Antibody binding to region 4 of sigma-70

A tyrosine stands out in this site on sigma-70 region 4 from Mycoplasmatota: both chains of the antibody Fv meet its side, and the light chain also hydrogen bonds to its backbone. The structures and outcomes that follow are computed by a structural model, so they are likely but have not been verified by measurement.

Target sequence: MQNKKSLENLHRYSVLFEKYKNFLTQNQRQVFELYFYNDLSYAEVAEILATTRTNAYDTVKKAISKLEKLDEKMTN

Starting design: VH: QVQLVQSGAEVKKPGASVKVSCKAFGYTSTNYLNHWVRQAPGQGLEWVGLIYPGNGRTNYAQKFQGRVTMTRDTSISTAYMELSRLRSDDTAVYYCARQHVLFLGFDIWGQGTMVTVSS VL: DIQMTQSPSSVSASVGDRVTIACRASESVLGLLNWYQQRPGKAPQLLIYAASNLASGVPSRFSGSGSGTDFTLTINSLQPEDFATYYCQQVFYTPRTFGGGTKLEIK

Backbone model:
Amino acid sequence: MQNKKSLENLHRYSVLFEKYKNFLTQNQRQVFELYFYNDLSYAEVAEILATTRTNAYDTVKKAISKLEKLDEKMTN
Amino acid sequence: QVQLVQSGAEVKKPGASVKVSCKAFGYTSTNYLNHWVRQAPGQGLEWVGLIYPGNGRTNYAQKFQGRVTMTRDTSISTAYMELSRLRSDDTAVYYCARQHVLFLGFDIWGQGTMVTVSS
Amino acid sequence: DIQMTQSPSSVSASVGDRVTIACRASESVLGLLNWYQQRPGKAPQLLIYAASNLASGVPSRFSGSGSGTDFTLTINSLQPEDFATYYCQQVFYTPRTFGGGTKLEIK
């Protein structure tokens, strides 16, 4: 999705996050909350977590992918 | 000690502007959002908006869009809220509050600033 | 904007009573719901965050529950210091809207 923070995507990813967040790493949970729940940019997330913008982006992408894979497995 | 200390009470005439300050003590602002919430006499709490002190990014409730400006001066750990074109229904106590970005709760509140708009 | 409806708007109770306050969101806010206590003339204080987690220093007689659109705050064995106004707040959507408040008065 080009716009990860559209209203539809926020709702969908947040439903998945609340279902499966215990299966994510602590770093993945923190990045998700900063990016989606506080609506921070990747640069802002990187500053807070003392990491790079690229790492923040990759972590969001990995967190979403993991949540989607978990949901697929749990509903099949 | 962690606290937020706000500027003193203000009395304004309709059409004027007011600028309220909120000075932070005992913590680093980069991990927190600063929120403004108001409460008219005898009424409930109304969210006005937020500022991220790290870069000055703001988000305002639509009701206040075009009349409110939130700023900060990081060198003195102070956030500001300016409300323009005041009218009598802007009479309220204005609170600042912090929110840790990983927590979502407003855990520390300023003491409030009474703004009275009267002719 | 998400509307937050609290009920009742006021309640009269005695020390030692159990009180339950309801908060309903016009759309699902998942579990992203806070509760605040406000004593007369004072700033609000965070009581519960994320529906059910007690804030630091909050007595265990307070508890929160719910998800989606329906949430409750329960105060077991009321103490004299609990007579205050209580507000819920959703923090999923912007603006971060509050409920209208529930005033808890001594009977």

Binder residues carry H: for the heavy chain or L: for the light chain. Target residues have no prefix, so the tyrosine is simply Y37. Numbering is sequential along each chain. Each design is made from, and compared with, the best so far, called the reference.

1. H:V101H replaces a CDR-H3 valine that rests against L34 and I48 while its backbone hydrogen bonds to N38. The design ranks far worse than the start, which remains the reference. No reliable placement on the target emerges. Histidine is larger and more polar than valine, and probably fits poorly against these aliphatic side chains.

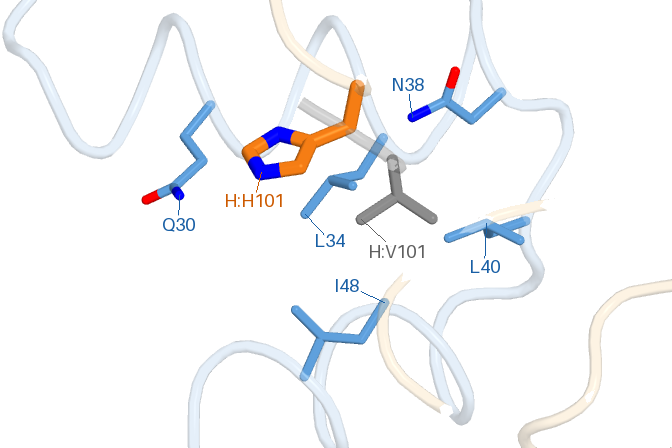
H:V101H near Q30, L34, N38, L40 and I48, with the old side chain in gray, the new one in orange and target residues in blue. Dashes in these pictures mark polar contacts in a single prediction; the text follows the consensus of the predictions, so the two can differ.

2. In CDR-L3, L:Y93D exchanges a tyrosine lying against the target's L7 for aspartate. The mutation is predicted to diminish binding greatly and is dropped. The geometry of the complex becomes uncertain. A short, charged side chain is presumably a poor substitute for a ring that covers a leucine.

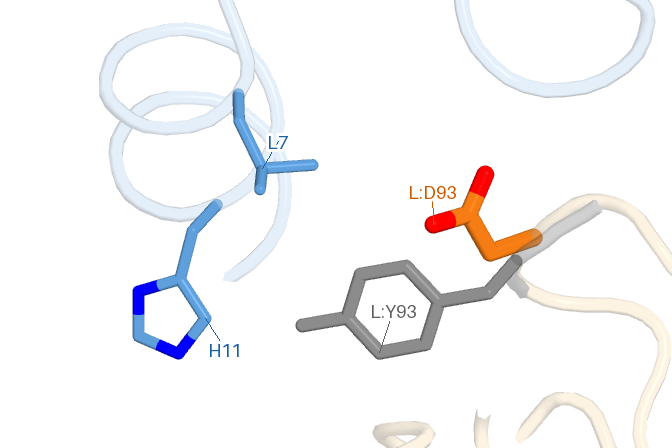
L:Y93D beside L7 and H11, with the variant laid onto the earlier design's pose.

3. H:L33V shortens a CDR-H1 leucine that only grazes N38. The ranking is essentially unchanged, and the reference keeps leucine. Valine makes no consistent contact with the target, while packing against E44 passes from H:Y52 to H:N55. The leucine apparently contributes little, so trimming it costs little.

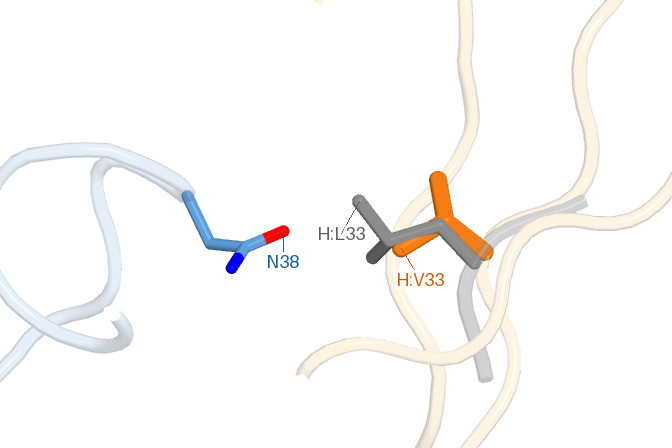
H:L33V shown with the target's N38.

4. L:F92R puts arginine in place of a CDR-L3 phenylalanine nestled among L10, H11, S14 and Y37. This design is predicted to bind worse, so phenylalanine stays. Its pose is too uncertain for new contacts to be read. The patch probably suits a broad nonpolar ring better than a flexible, charged chain.

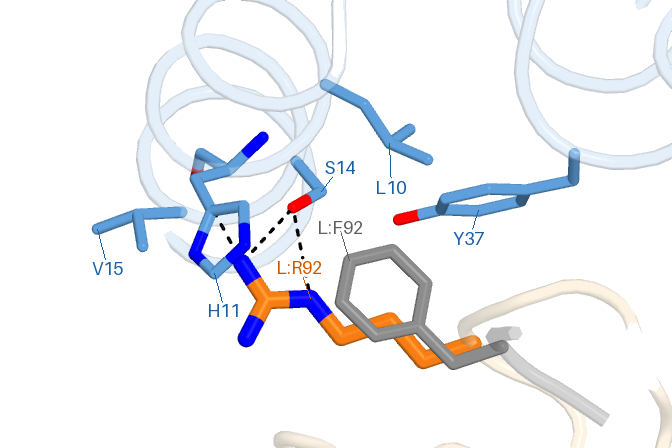
L:F92R among L10, H11, S14, V15 and Y37.

5. H:L33F returns to the leucine at the edge of N38 and makes it aromatic. The modelled interaction gets much stronger, and this design becomes the reference. Phenylalanine packs against both N38 and L40, and H:Y52 shifts its contact from E44 to I48. The ring seems to fill space that neither leucine nor valine can reach. A position that tolerates shortening may therefore still have something to offer.

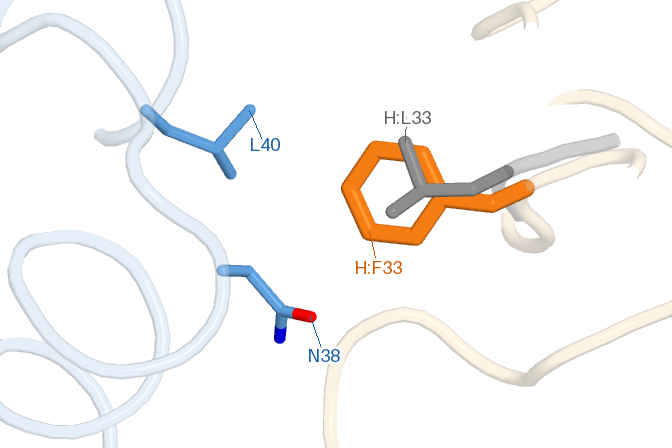
H:L33F next to N38 and L40.

6. In CDR-H2, H:N55S changes an asparagine that hydrogen bonds to E44. The design ranks better, and serine is carried forward along with H:F33. Serine preserves the hydrogen bond and also packs against E44. Its shorter side chain may let the glutamate settle closer while still offering it a donor.

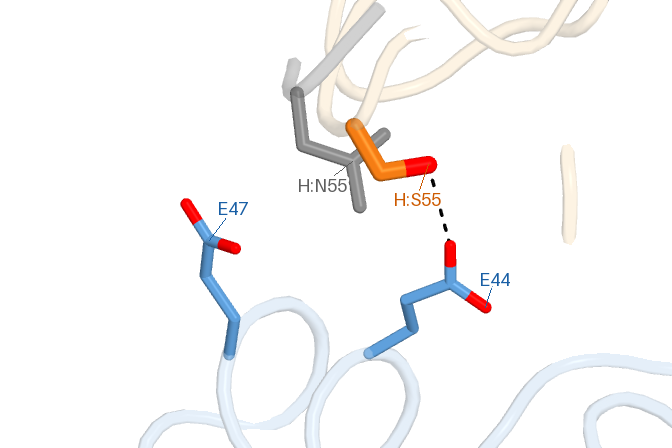
H:N55S with the target's E44 and E47.

7. L:F92N substitutes a small amide for the ring that contacts L10, H11, S14 and Y37. Predicted binding is far worse, and the reference stands. Asparagine only brushes L10, S14 and Y37, and a new hydrogen bond from L:Y93 to H11 does not compensate. Taken with the arginine variant, this suggests that the position depends on broad nonpolar packing.

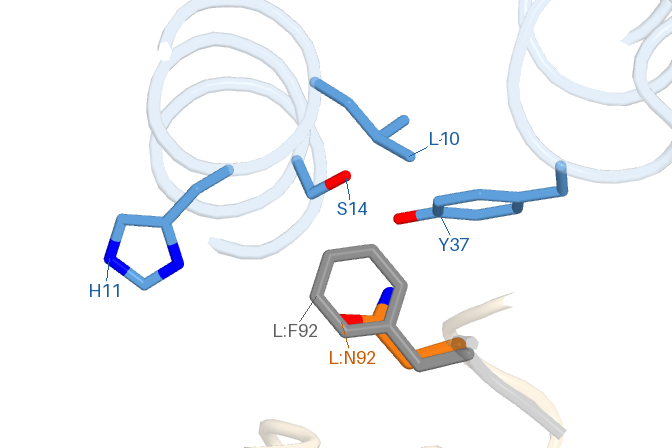
L:F92N amid L10, H11, S14 and Y37.

8. L:G31V adds a side chain to a CDR-L1 glycine that has no persistent contact with the target. The design ranks about level with the reference, and the mutation is not kept. Valine just reaches E18. A glancing contact between a nonpolar group and a glutamate probably offers little.

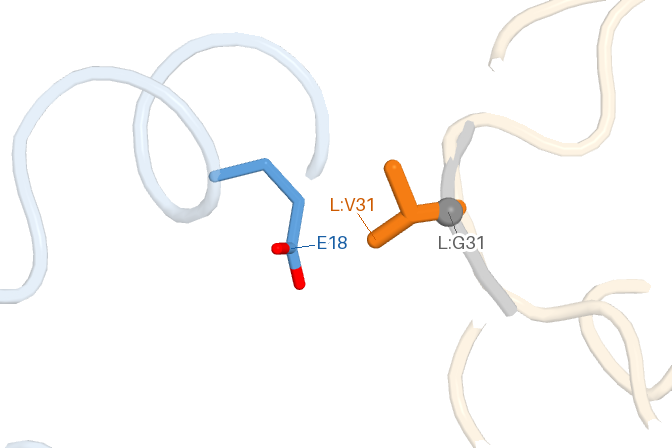
L:G31V alongside the target's E18.

9. L:R96K alters the CDR-L3 arginine that hydrogen bonds to the backbone of Y37. The modelled interaction stays about as strong, and the reference retains arginine. Lysine touches Y37 only lightly, without the hydrogen bond, and H:L104 loses its packing on Y37. These losses do not explain the even result; perhaps a flexible, positive side chain is enough here.

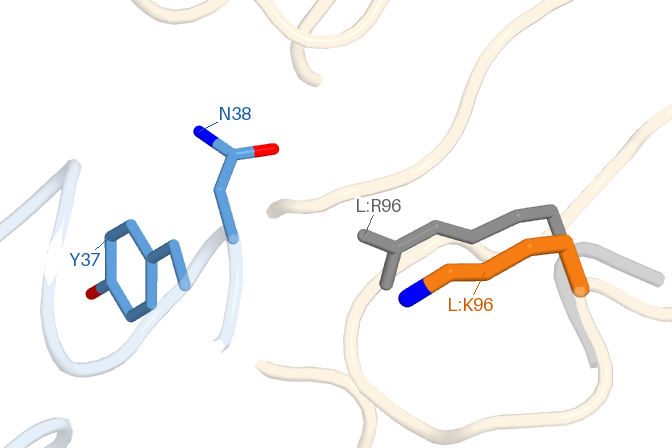
L:R96K near Y37 and N38.

10. H:R57T places threonine in CDR-H2, where arginine lies against E44 and forms a salt bridge with it. The design ranks far worse and is set aside. It has no dependable bound arrangement. Threonine is short and neutral, so the likely cause is the loss of both the reach and the charge that pair with E44.

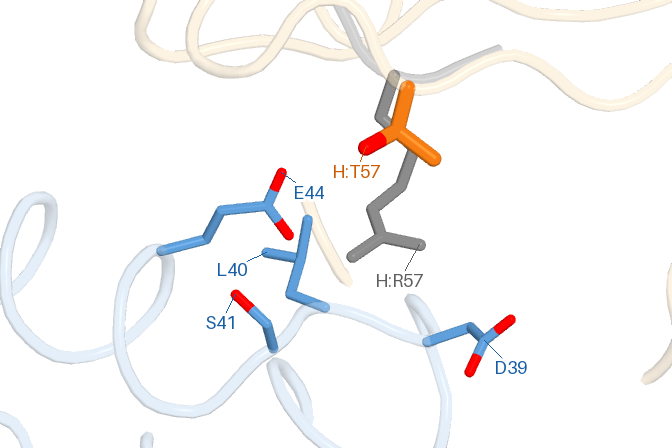
H:R57T with D39, L40, S41 and E44, the variant superimposed on the earlier design's pose.

11. In CDR-H3, H:L102N swaps a leucine that sits against Q30 and L34 for a polar residue of similar size. The modelled interaction gets weaker, so leucine remains. Asparagine still packs against Q30 and gains a hydrogen bond to it, but loses L34. A hydrogen bond that must compete with water probably does not repay the lost hydrophobic contact.

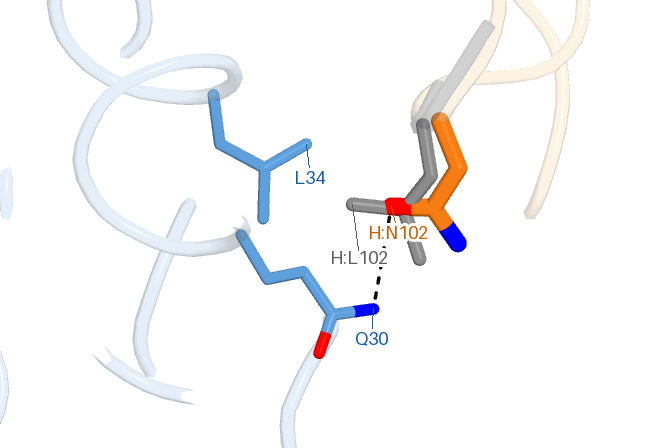
H:L102N beside Q30 and L34.

12. L:T94Y enlarges a CDR-L3 threonine that makes no regular contact with the target. The mutation is predicted to boost binding and joins H:L33F and H:N55S in the reference. Tyrosine packs against D39, in the target loop that follows Y37 and N38. Its greater length seems to extend the interface without displacing existing contacts.

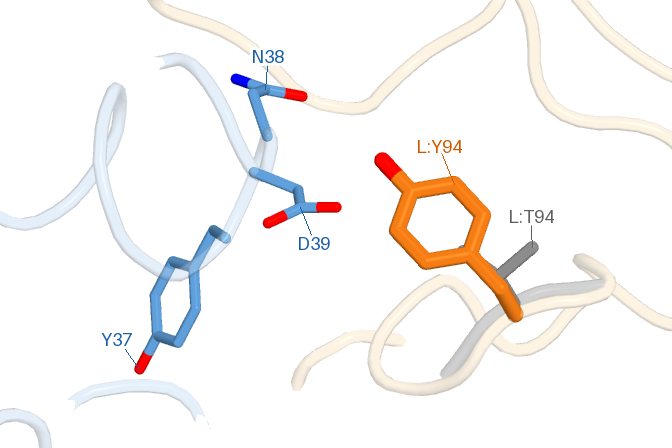
L:T94Y by Y37, N38 and D39.

13. H:R57G removes the arginine side chain, which now packs against L40 as well as E44 and retains its salt bridge. This design is predicted to bind far worse, and the reference is unchanged. Glycine makes only marginal contact with E44. It may also loosen the loop, but the similar result with threonine points to the missing long, positive side chain.

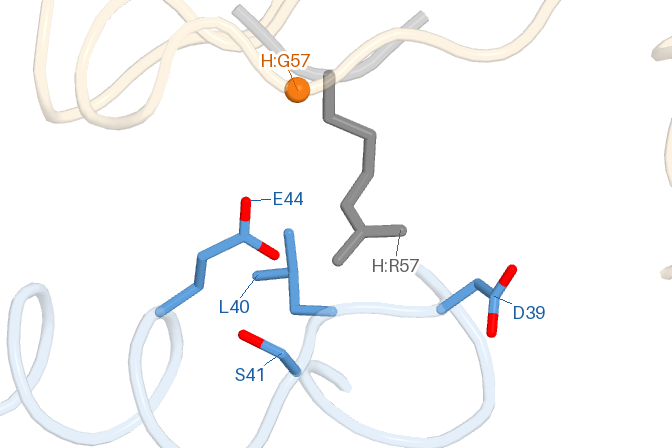
H:R57G shown with D39, L40, S41 and E44.

14. H:L102P introduces proline at the leucine that contacts Q30 and L34. The modelled interaction gets much weaker, and leucine again stays. The binder cannot be placed with confidence. Like asparagine, proline probably fails to reproduce leucine's packing, and its constrained backbone may also distort CDR-H3 next to H:V101.

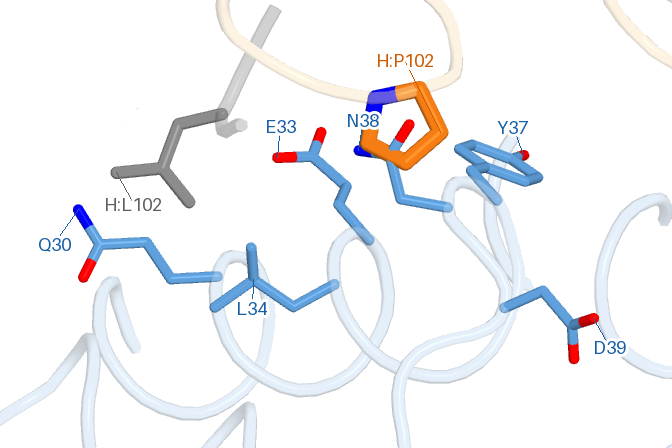
H:L102P laid onto the earlier design's pose, near Q30, E33, L34, Y37, N38 and D39.

15. L:R96W sets tryptophan where arginine donates a hydrogen bond to the Y37 backbone. The design ranks far worse and is not adopted. Tryptophan merely skims Y37 and N38, and H:V101 loses its contact with L34. Since lysine gives up the same hydrogen bond with little effect, the likelier causes are the rigid bulk of the ring, the loss of charge, or both.

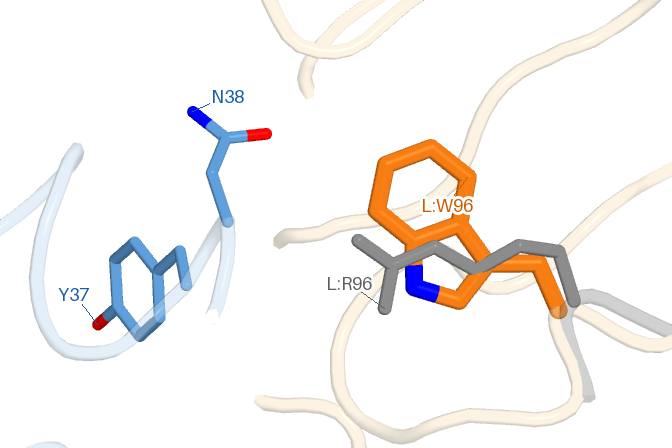
L:R96W next to Y37 and N38.

The best overall is design 12, which combines H:L33F, H:N55S and L:T94Y. It ranks far better than the start, and its interface is predicted with confidence.

Final design: VH: QVQLVQSGAEVKKPGASVKVSCKAFGYTSTNYFNHWVRQAPGQGLEWVGLIYPGSGRTNYAQKFQGRVTMTRDTSISTAYMELSRLRSDDTAVYYCARQHVLFLGFDIWGQGTMVTVSS VL: DIQMTQSPSSVSASVGDRVTIACRASESVLGLLNWYQQRPGKAPQLLIYAASNLASGVPSRFSGSGSGTDFTLTINSLQPEDFATYYCQQVFYYPRTFGGGTKLEIK

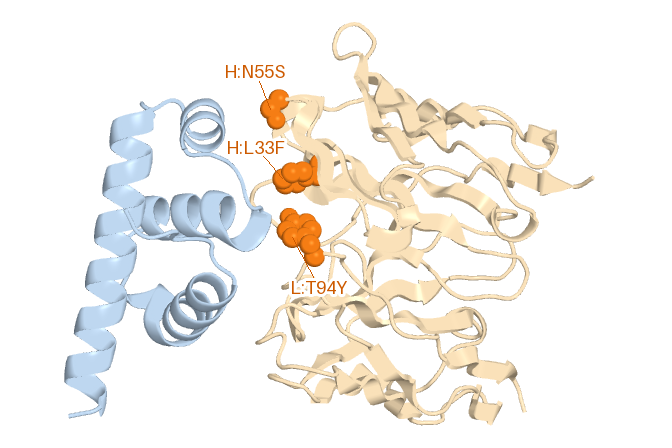
The whole final complex, with the target in pale blue, the binder in pale orange and the side chains that differ from the start as orange spheres.

Against this target, the predictions favor nonpolar side chains on the helical surfaces. These are aromatic rings at L:92, against L10, H11, S14 and Y37, and at L:93, against L7, together with a compact valine at H:101 and a leucine at H:102 around L34. Near the stretch from N38 to L40, they favor aromatic residues long enough to make contact: phenylalanine at H:33, which gives the largest predicted gain, and tyrosine at L:94.

The favored partners for E44 are arginine at H:57 and a small hydrogen bond donor, serine, at H:55. Beside Y37, L:96 accepts either arginine or lysine. H:Y52, H:Q99, H:L104, L:L30 and L:L32 also line the modelled interface, but their preferences are untested. The predictions argue against trading the nonpolar contacts for polar or charged residues, even when a hydrogen bond is gained, and against short, neutral residues at H:57, proline at H:102 and tryptophan at L:96.